Mutating a nanobody against a MarR family regulator

The target was a MarR family winged helix-turn-helix transcriptional regulator from Micromonospora, possibly just one domain of it: MPETPTAAETFAGLVRVVHLISLAGAQELRTHGLTPAQYQVLVLLHRRPRATQRELTDALGVTKGNVSQLLSRLAEARLLDRTPEGAANRIGLTDRGRQLIRELIPAHQEFLTRSFSALNDEELGTLARLVAKLESRL

The binder was a nanobody of 118 residues, and it began as: QVQLVESGGGLVQPGGSLRLSCAASGFIFSKYWMNWYRQVPGQGLEWVTSIHPKGTPLYADSVKGRFTVSRDNPKSTVSLQMNSLKPEDTGVYYCMAEKNVLSKKEHWGQGTQVTVSS

A model of the two together, with the target as the first chain:
């Protein structure tokens, strides 16, 4: 076994780390009844208060049908609503949705900080630069 | 069978206070989100406040600073202290229980009338 890891070994390690963090994050969100996808929609609407469904689809990188189901479920829970604007509907958080996400964002950020706590600041910075380098070529 | 019974409504002058209570039975109260909604005359159902099973509250902007929600898990009750009441707060206040914010099943009380009138 070589002392230097192969690209395949490194990729498998990245997949495993992302999977483990994602499982723990989903459990944290479940205490509030949210899936990671639903949380992502709420975060995006927090950042872009009057988004169209197309803008959400593009930002999430999922199918139009999946976004439509996510939006319908969140609307049923009274976390977002649709407001007519010209020929399209704008999607925004309700007061309930806005207050919920304001509570959830810092809690989720703390979870992520803990998830990377095995890395010191220099190591985290190096990882972030290496990830960005890879991303720029894909 | 699940039951939610609201009480504490009434007629009050602007600037006054009321304390609403919701007594719950038929489910494990400590595991449920508890909510207050109100039906305002001529308007739809309006979310007022929520409280997480562990006690963290959320408030609508229109009531923040004036209303305080609390829960007593051993007694299976949720309370809403309403201070500095305004005519705009007039409505029927409903208690609602759900296991989480996306639960398919919502349990609603019958409502209690709050009237703020000079």
């Amino acid at each position: 076994m070589p002392e230097t890891p192969t690209a395949a070994e490194t990729f498998a390690g990245l997949v495993r780390v992302v999977h483990l963090i994602s499982l723990a994050g989903a459990q944290e969100l479940r205490t509030h009844g949210l899936t990671p996808a639903q949380y992502q929609v709420l975060v995006l609407l927090h950042r872009r208060p009057r988004a169209t469904q197309r803008e959400l689809t593009d930002a999430l990188g999922v199918t139009k049908g999946n976004v439509s189901q996510l939006l319908s479920r969140l609307a049923e829970a009274r976390l977002l609503d649709r407001t007519p604007e010209g020929a399209a509907n704008r999607i925004g958080l309700t007061d309930r949705g806005r207050q919920l996400i304001r509570e959830l964002i810092p809690a989720h950020q703390e979870f992520l900080t803990r998830s990377f706590s095995a890395l010191n600041d220099e190591e985290l910075g190096t990882l972030a630069r290496l990830v960005a380098k890879l991303e720029s070529r894909l | 069978q699940v039951q939610l019974v609201e009480s504490g409504g009434g007629l009050v002058q602007p600037g006054g206070s009321l304390r609403l209570s919701c007594a719950a039975s038929g489910f494990i109260f400590s595991k449920y989100w508890m909510n207050w909604y109100r039906q305002v005359p001529g308007q739809g159902l309006e979310w007022v406040t929520s409280i997480h099973p562990k006690g963290t509250p959320l408030y609508a902007d229109s009531v923040k600073g004036r209303f305080t929600v609390s829960r007593d898990n051993p007694k299976s009750t949720v309370s809403l202290q309403m201070n500095s009441l305004k005519p705009e707060d007039t409505g029927v206040y409903y208690c609602m229980a759900e296991k989480n914010v996306l639960s398919k099943k919502e349990h609603w009380g019958q409502g209690t009338q709050v009237t703020v009138s000079s």

Let us get our bearings, numbering each chain sequentially rather than by an antibody scheme. The site was mostly helical, and drew on three stretches of the target: T31 to Q38, R73 to L79, and D95 to E103. Target R96 formed hydrogen bonds with binder N35 and Y37 and a salt bridge with binder E98. The nanobody's CDR2 lay against target H32, Q99, L100 and E103, its CDR3 reached toward target L34 and the stretch from R73 to R78, and its framework took part as well.

Every structure and every gain or loss in binding here came from computation, with no measurement to confirm it. Each variant was made from, and compared with, the best design so far, which we will call the parent sequence. All mutations were in the binder.

Variant 1. L58F with V101T underperformed in silico. In CDR2, L58 had rested against target Q99, L100 and E103, while V101 in CDR3 had only brushed a partly nonpolar patch that included target L34, L79 and L100. The variant could not be placed reliably, so we had no new contacts to read. The ring may have been too bulky, or the hydroxyl poorly suited to that patch.

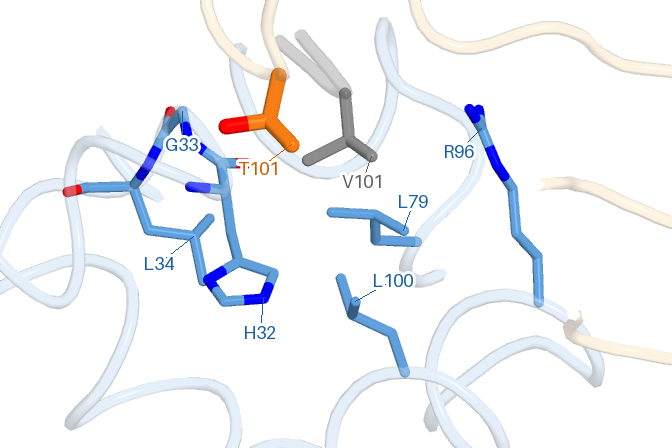
V101T laid onto the parent's pose near target H32, L34, R96 and L100, with the old side chain gray, the new one orange and target residues blue. Each close-up shows one of several predicted models, with close polar atoms joined by dashes; the description keeps to bonds found in a majority of the models.

Variant 2. With T56M and K105E, predicted binding was improved, and this became the parent sequence. Position 56 in CDR2 leaned on target E103 both before and after, and position 105 in CDR3 had no lasting target contact with either charge. The contacts did not explain the gain, and neither mutation could be credited alone.

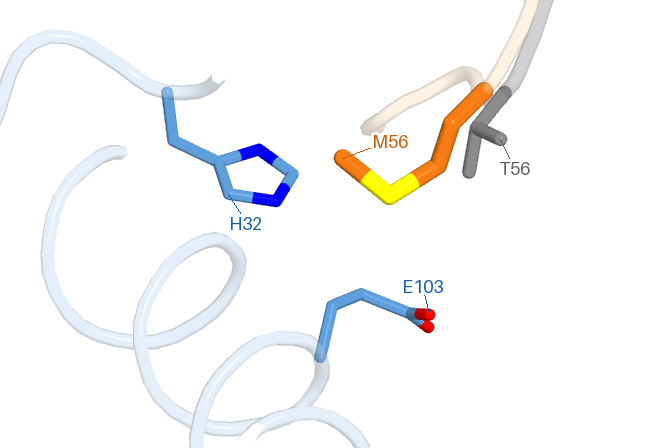
T56M with target H32 and E103.

Variant 3. S50K with V101M ranked far lower. The small S50 of CDR2 had sat just within reach of target R96, and V101 in this parent lay against target L100. No trustworthy binding arrangement emerged. A lysine beside an arginine would bring both crowding and like charge, a plausible cause, although the methionine may have contributed.

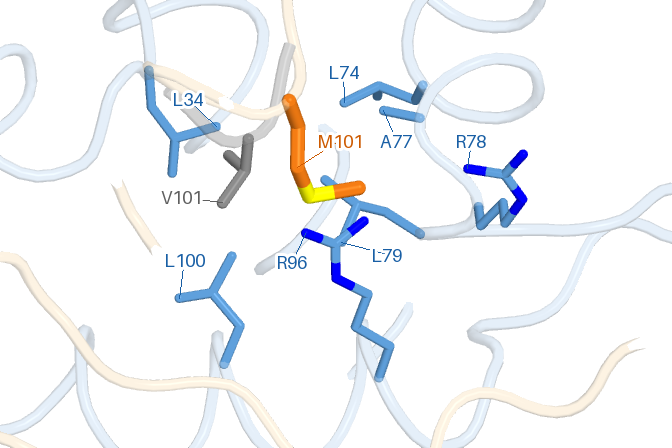
V101M laid onto the parent's pose, among target L34, L74, A77, L79, R96 and L100.

Variant 4. K104E on its own was expected to be a much weaker binder. This CDR3 lysine had lain against target R73, and the glutamate variant had no dependable pose. You might have thought an acid would suit an arginine neighbor better, and the old contact did not account for the result. Repulsion from nearby target E76 was one possibility.

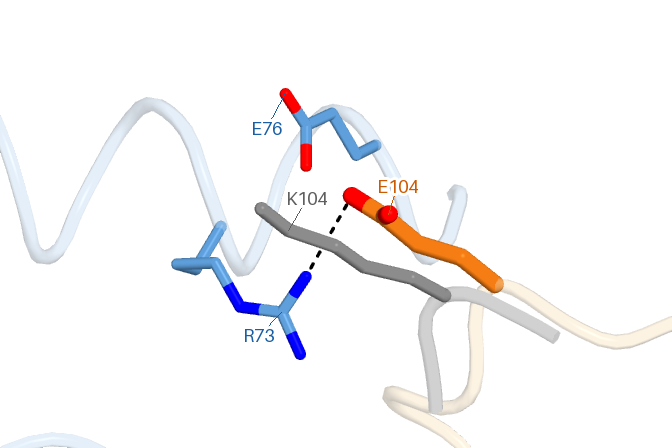
K104E with target R73 and E76.

Variant 5. Next came N35E and N100I, and predicted binding was sharply reduced. N35 in CDR1 had hydrogen bonded to target R96, and N100 in CDR3 had nestled against target G33. The model could not settle how this variant would sit. Binder E98 already paired with R96, so a second acid may have been unwelcome, or the branched isoleucine may have fitted badly against the glycine.

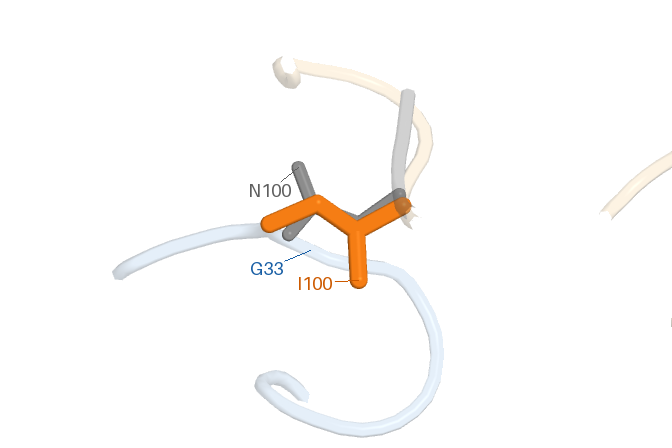
N100I beside target G33.

Variant 6. S50R together with N100G underperformed badly in silico. The serine's faint contact with target R96 and the asparagine's contact with target G33 gave way to an uncertain pose. Once again a long, positive side chain had been placed near R96, suggesting the same problem as before. But glycine could also have loosened CDR3, and the two effects were not separated.

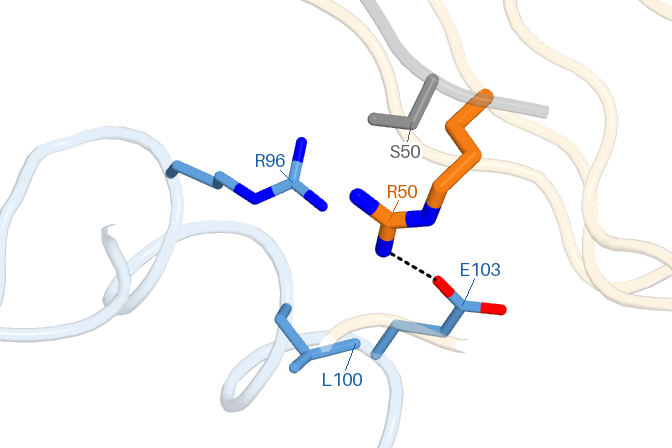
S50R with target R96, L100 and E103.

Variant 7. M56L with L102I left predicted binding essentially unchanged, and the parent sequence stayed. Leucine at 56 still rested on target E103. In CDR3, L102 had contacted target L34, Q38, R73, L74 and A77, with a backbone hydrogen bond to R73, whereas isoleucine kept only A77. The contacts did not tell us why so much could go at so little cost.

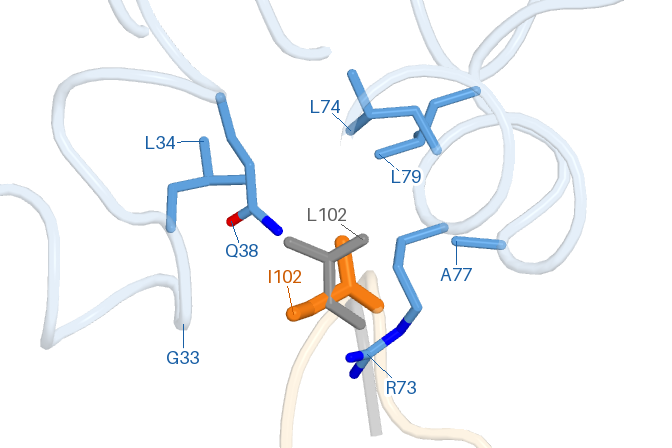
L102I among target L34, Q38, R73, L74 and A77.

Variant 8. L102M alone ranked far higher and was carried forward. Methionine retained the leucine's contacts with target L34, R73, L74 and A77 and added G33, while giving up Q38 and the backbone hydrogen bond. A flexible, unbranched, nonpolar chain probably followed this largely greasy surface better than a branched one could.

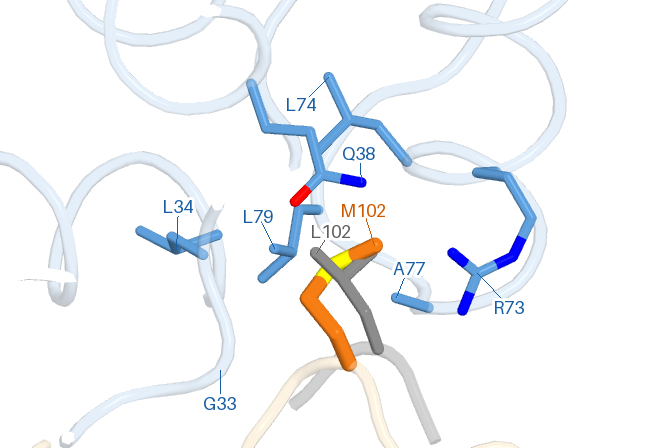
L102M among target G33, L34, Q38, R73, L74 and A77.

Variant 9. Y59Q ranked about level with the parent sequence and was not kept. This CDR2 tyrosine had only skimmed target D95 and Q99, and the glutamine skimmed just Q99. Elsewhere, the backbone of binder V101 gained a hydrogen bond to target R96, to no evident benefit. Position 59 appeared peripheral.

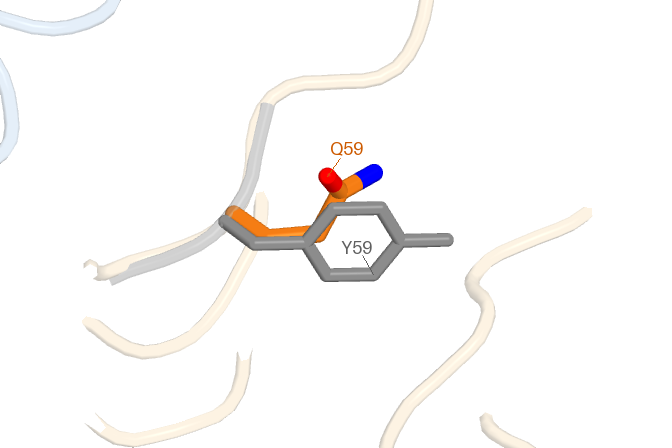
Y59Q, with no target residue close enough to be drawn.

Variant 10. After M102Q, predicted binding was greatly reduced. The methionine's packing against target G33, L34, R73, L74 and A77 was replaced by hydrogen bonds to target Q38 and the backbone of G33. Notice that glutamine is also unbranched and similar in length. The likely lesson was that shape was not enough here, and that new hydrogen bonds could not repay the loss of nonpolar contact.

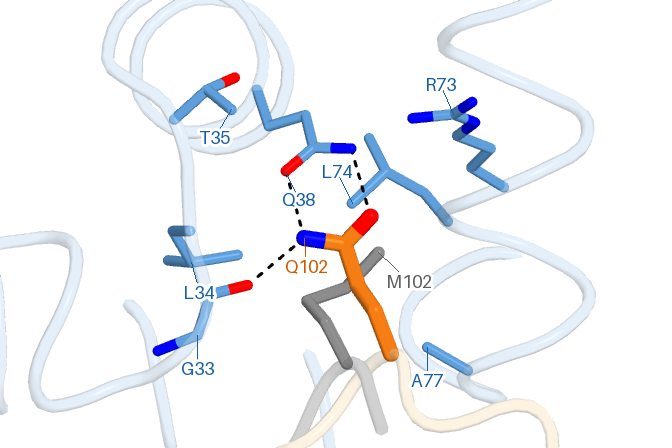
M102Q among target G33, L34, Q38, R73, L74 and A77.

Variant 11. W33L with V101Y outperformed the parent sequence in silico and replaced it. In CDR1, W33 had by now only grazed target H32 and L100, and leucine grazed R96 instead. Where V101 had packed on target L100 alone, tyrosine also lay against H32 and R96 and made a main-chain hydrogen bond with the backbone of H32. Binder N35 recovered its bond to target R96. The larger ring may have bridged the site, though removing the tryptophan could also have helped.

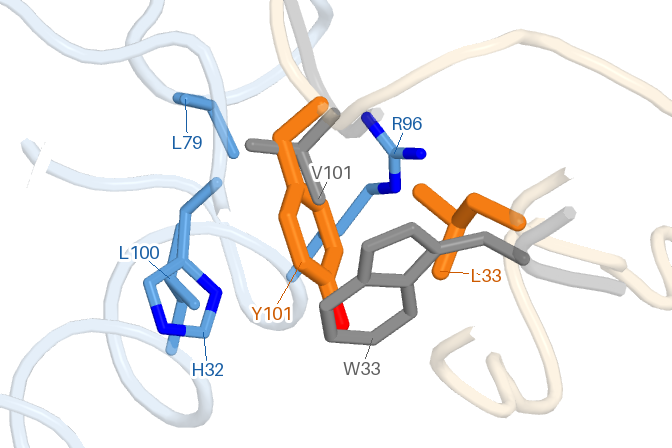
V101Y and W33L with target H32, L79, R96 and L100.

Variant 12. The pair N35L and L58Y was expected to be a far weaker binder. Leucine's side chain could not reproduce the N35 hydrogen bond to target R96, and tyrosine put a ring where L58 had fitted against target Q99, L100 and E103. No convincing pose was found. Either mutation could have been responsible, and both positions had featured in earlier losses.

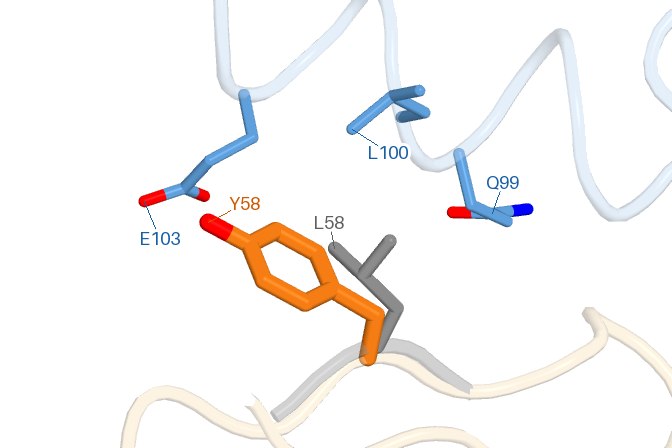
L58Y laid onto the parent's pose, beside target Q99, L100 and E103.

Variant 13. L58M combined with Y101T ranked much lower. Methionine held on to target Q99 and L100 but lost E103. Threonine touched target L100 and hydrogen bonded to the backbone of H32, without the tyrosine's packing on H32 and R96. The damage spread, as binder N35, H52 and D61 lost their respective links to target R96, T31 and R98. That suggested the interface had shifted, though we could not say which mutation moved it.

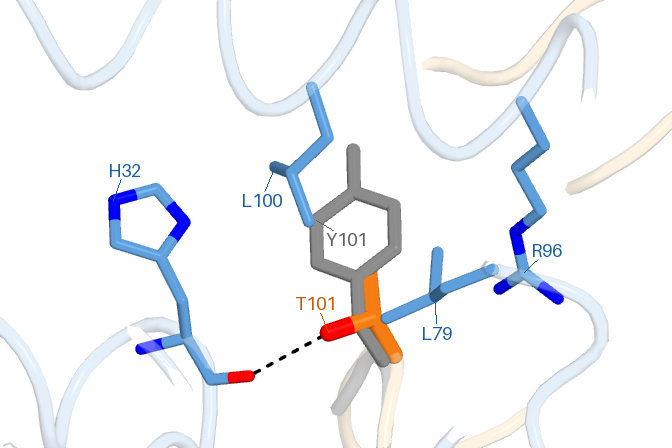
Y101T with target H32, L79, R96 and L100.

Variant 14. For H52L with Y101V, predicted binding was about the same, so the parent sequence stood. H52 in CDR2 had hydrogen bonded to the backbone of target T31, whereas leucine merely brushed H32. Valine gave up the ring's packing on target H32 and R96, but kept L100 and the main-chain bond to H32, and its backbone bonded to R96. Binder Y37 lost its own bond to R96. So neither the histidine nor the tyrosine appeared indispensable, at least when replaced together.

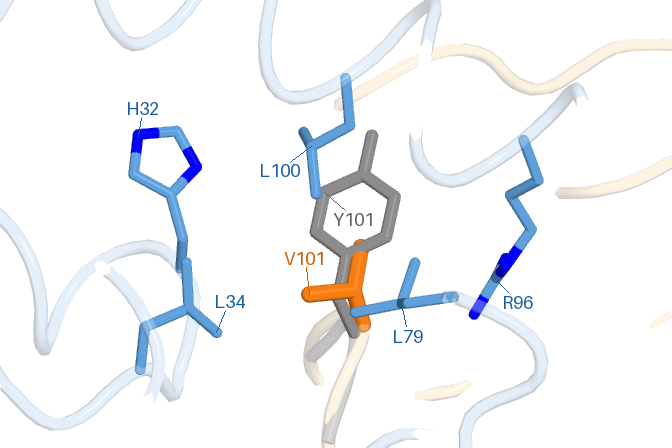
Y101V with target H32, L34, L79, R96 and L100.

Variant 15. S50T with E98I fell far below the parent sequence in silico. Threonine stayed in slight contact with target R96, just as serine had. Isoleucine in CDR3, however, hardly reached the arginine with which E98 had formed a salt bridge, and the bonds from binder Y37 to target R96 and binder H52 to target T31 disappeared too. Depriving R96 of its countercharge was the likelier cause, although this was not tested alone.

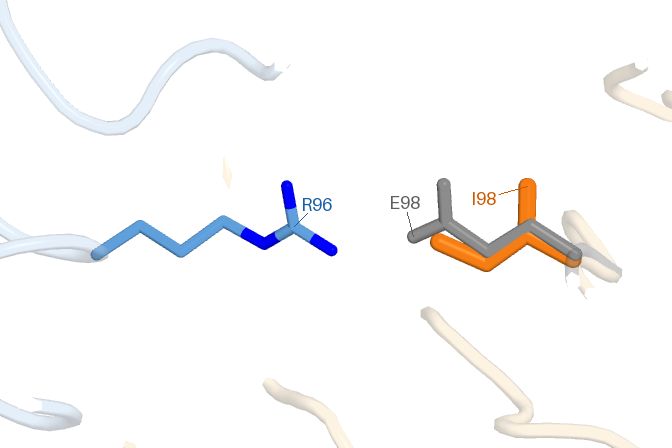
E98I beside target R96.

Variant 16. H52F by itself was expected to be a much weaker binder. Phenylalanine traded the hydrogen bond to the backbone of target T31 for packing on target H32, and binder Y101 lost its own packing there. The leucine variant had shed the same bond without apparent harm, so the bond was probably not the whole story. More likely, the bigger ring competed with Y101 for room at H32.

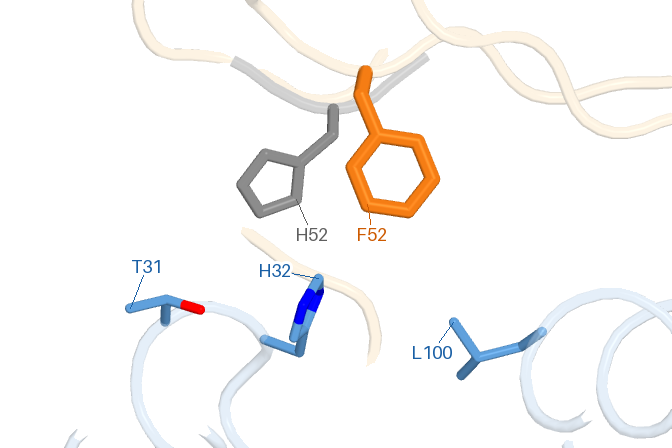
H52F with target T31, H32 and L100.

The best design overall was therefore variant 11, carrying W33L, T56M, V101Y, L102M and K105E. It ranked far higher than the starting nanobody, with moderate confidence in its predicted interface. Its sequence was: QVQLVESGGGLVQPGGSLRLSCAASGFIFSKYLMNWYRQVPGQGLEWVTSIHPKGMPLYADSVKGRFTVSRDNPKSTVSLQMNSLKPEDTGVYYCMAEKNYMSKEEHWGQGTQVTVSS

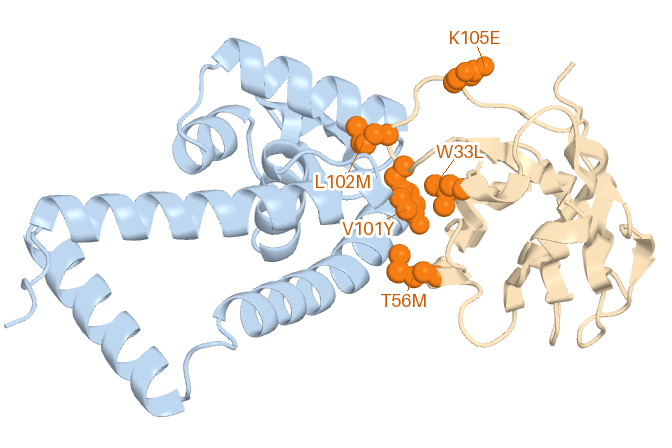
The whole final complex, with the target pale blue, the binder pale orange and the side chains that differ from the start as orange spheres.

So what did this target want from a binder? Most clearly, the predictions favored a flexible, nonpolar methionine at binder position 102, against target G33, L34, R73, L74 and A77. At 101 they accepted tyrosine or valine against target L100, with the backbone bonded to target H32. Around target R96 they favored keeping the acidic E98, the polar N35 and Y37, and a small S50. They also favored retaining L58 and N100, although, like 35, 50 and 98, these positions were only ever changed in pairs. The framework supplied further contacts that were never tested: binder W47, D61 and K64 met the target helix around Q99, while in CDR3 binder E106 paired with target R78.

The predictions argued most directly against glutamine at binder position 102, glutamate at 104 and phenylalanine beside Y101 at 52. More tentatively, they disfavored positive charge at 50, aromatic rings at 58, threonine at 101, and nonpolar replacements for the partners of target R96.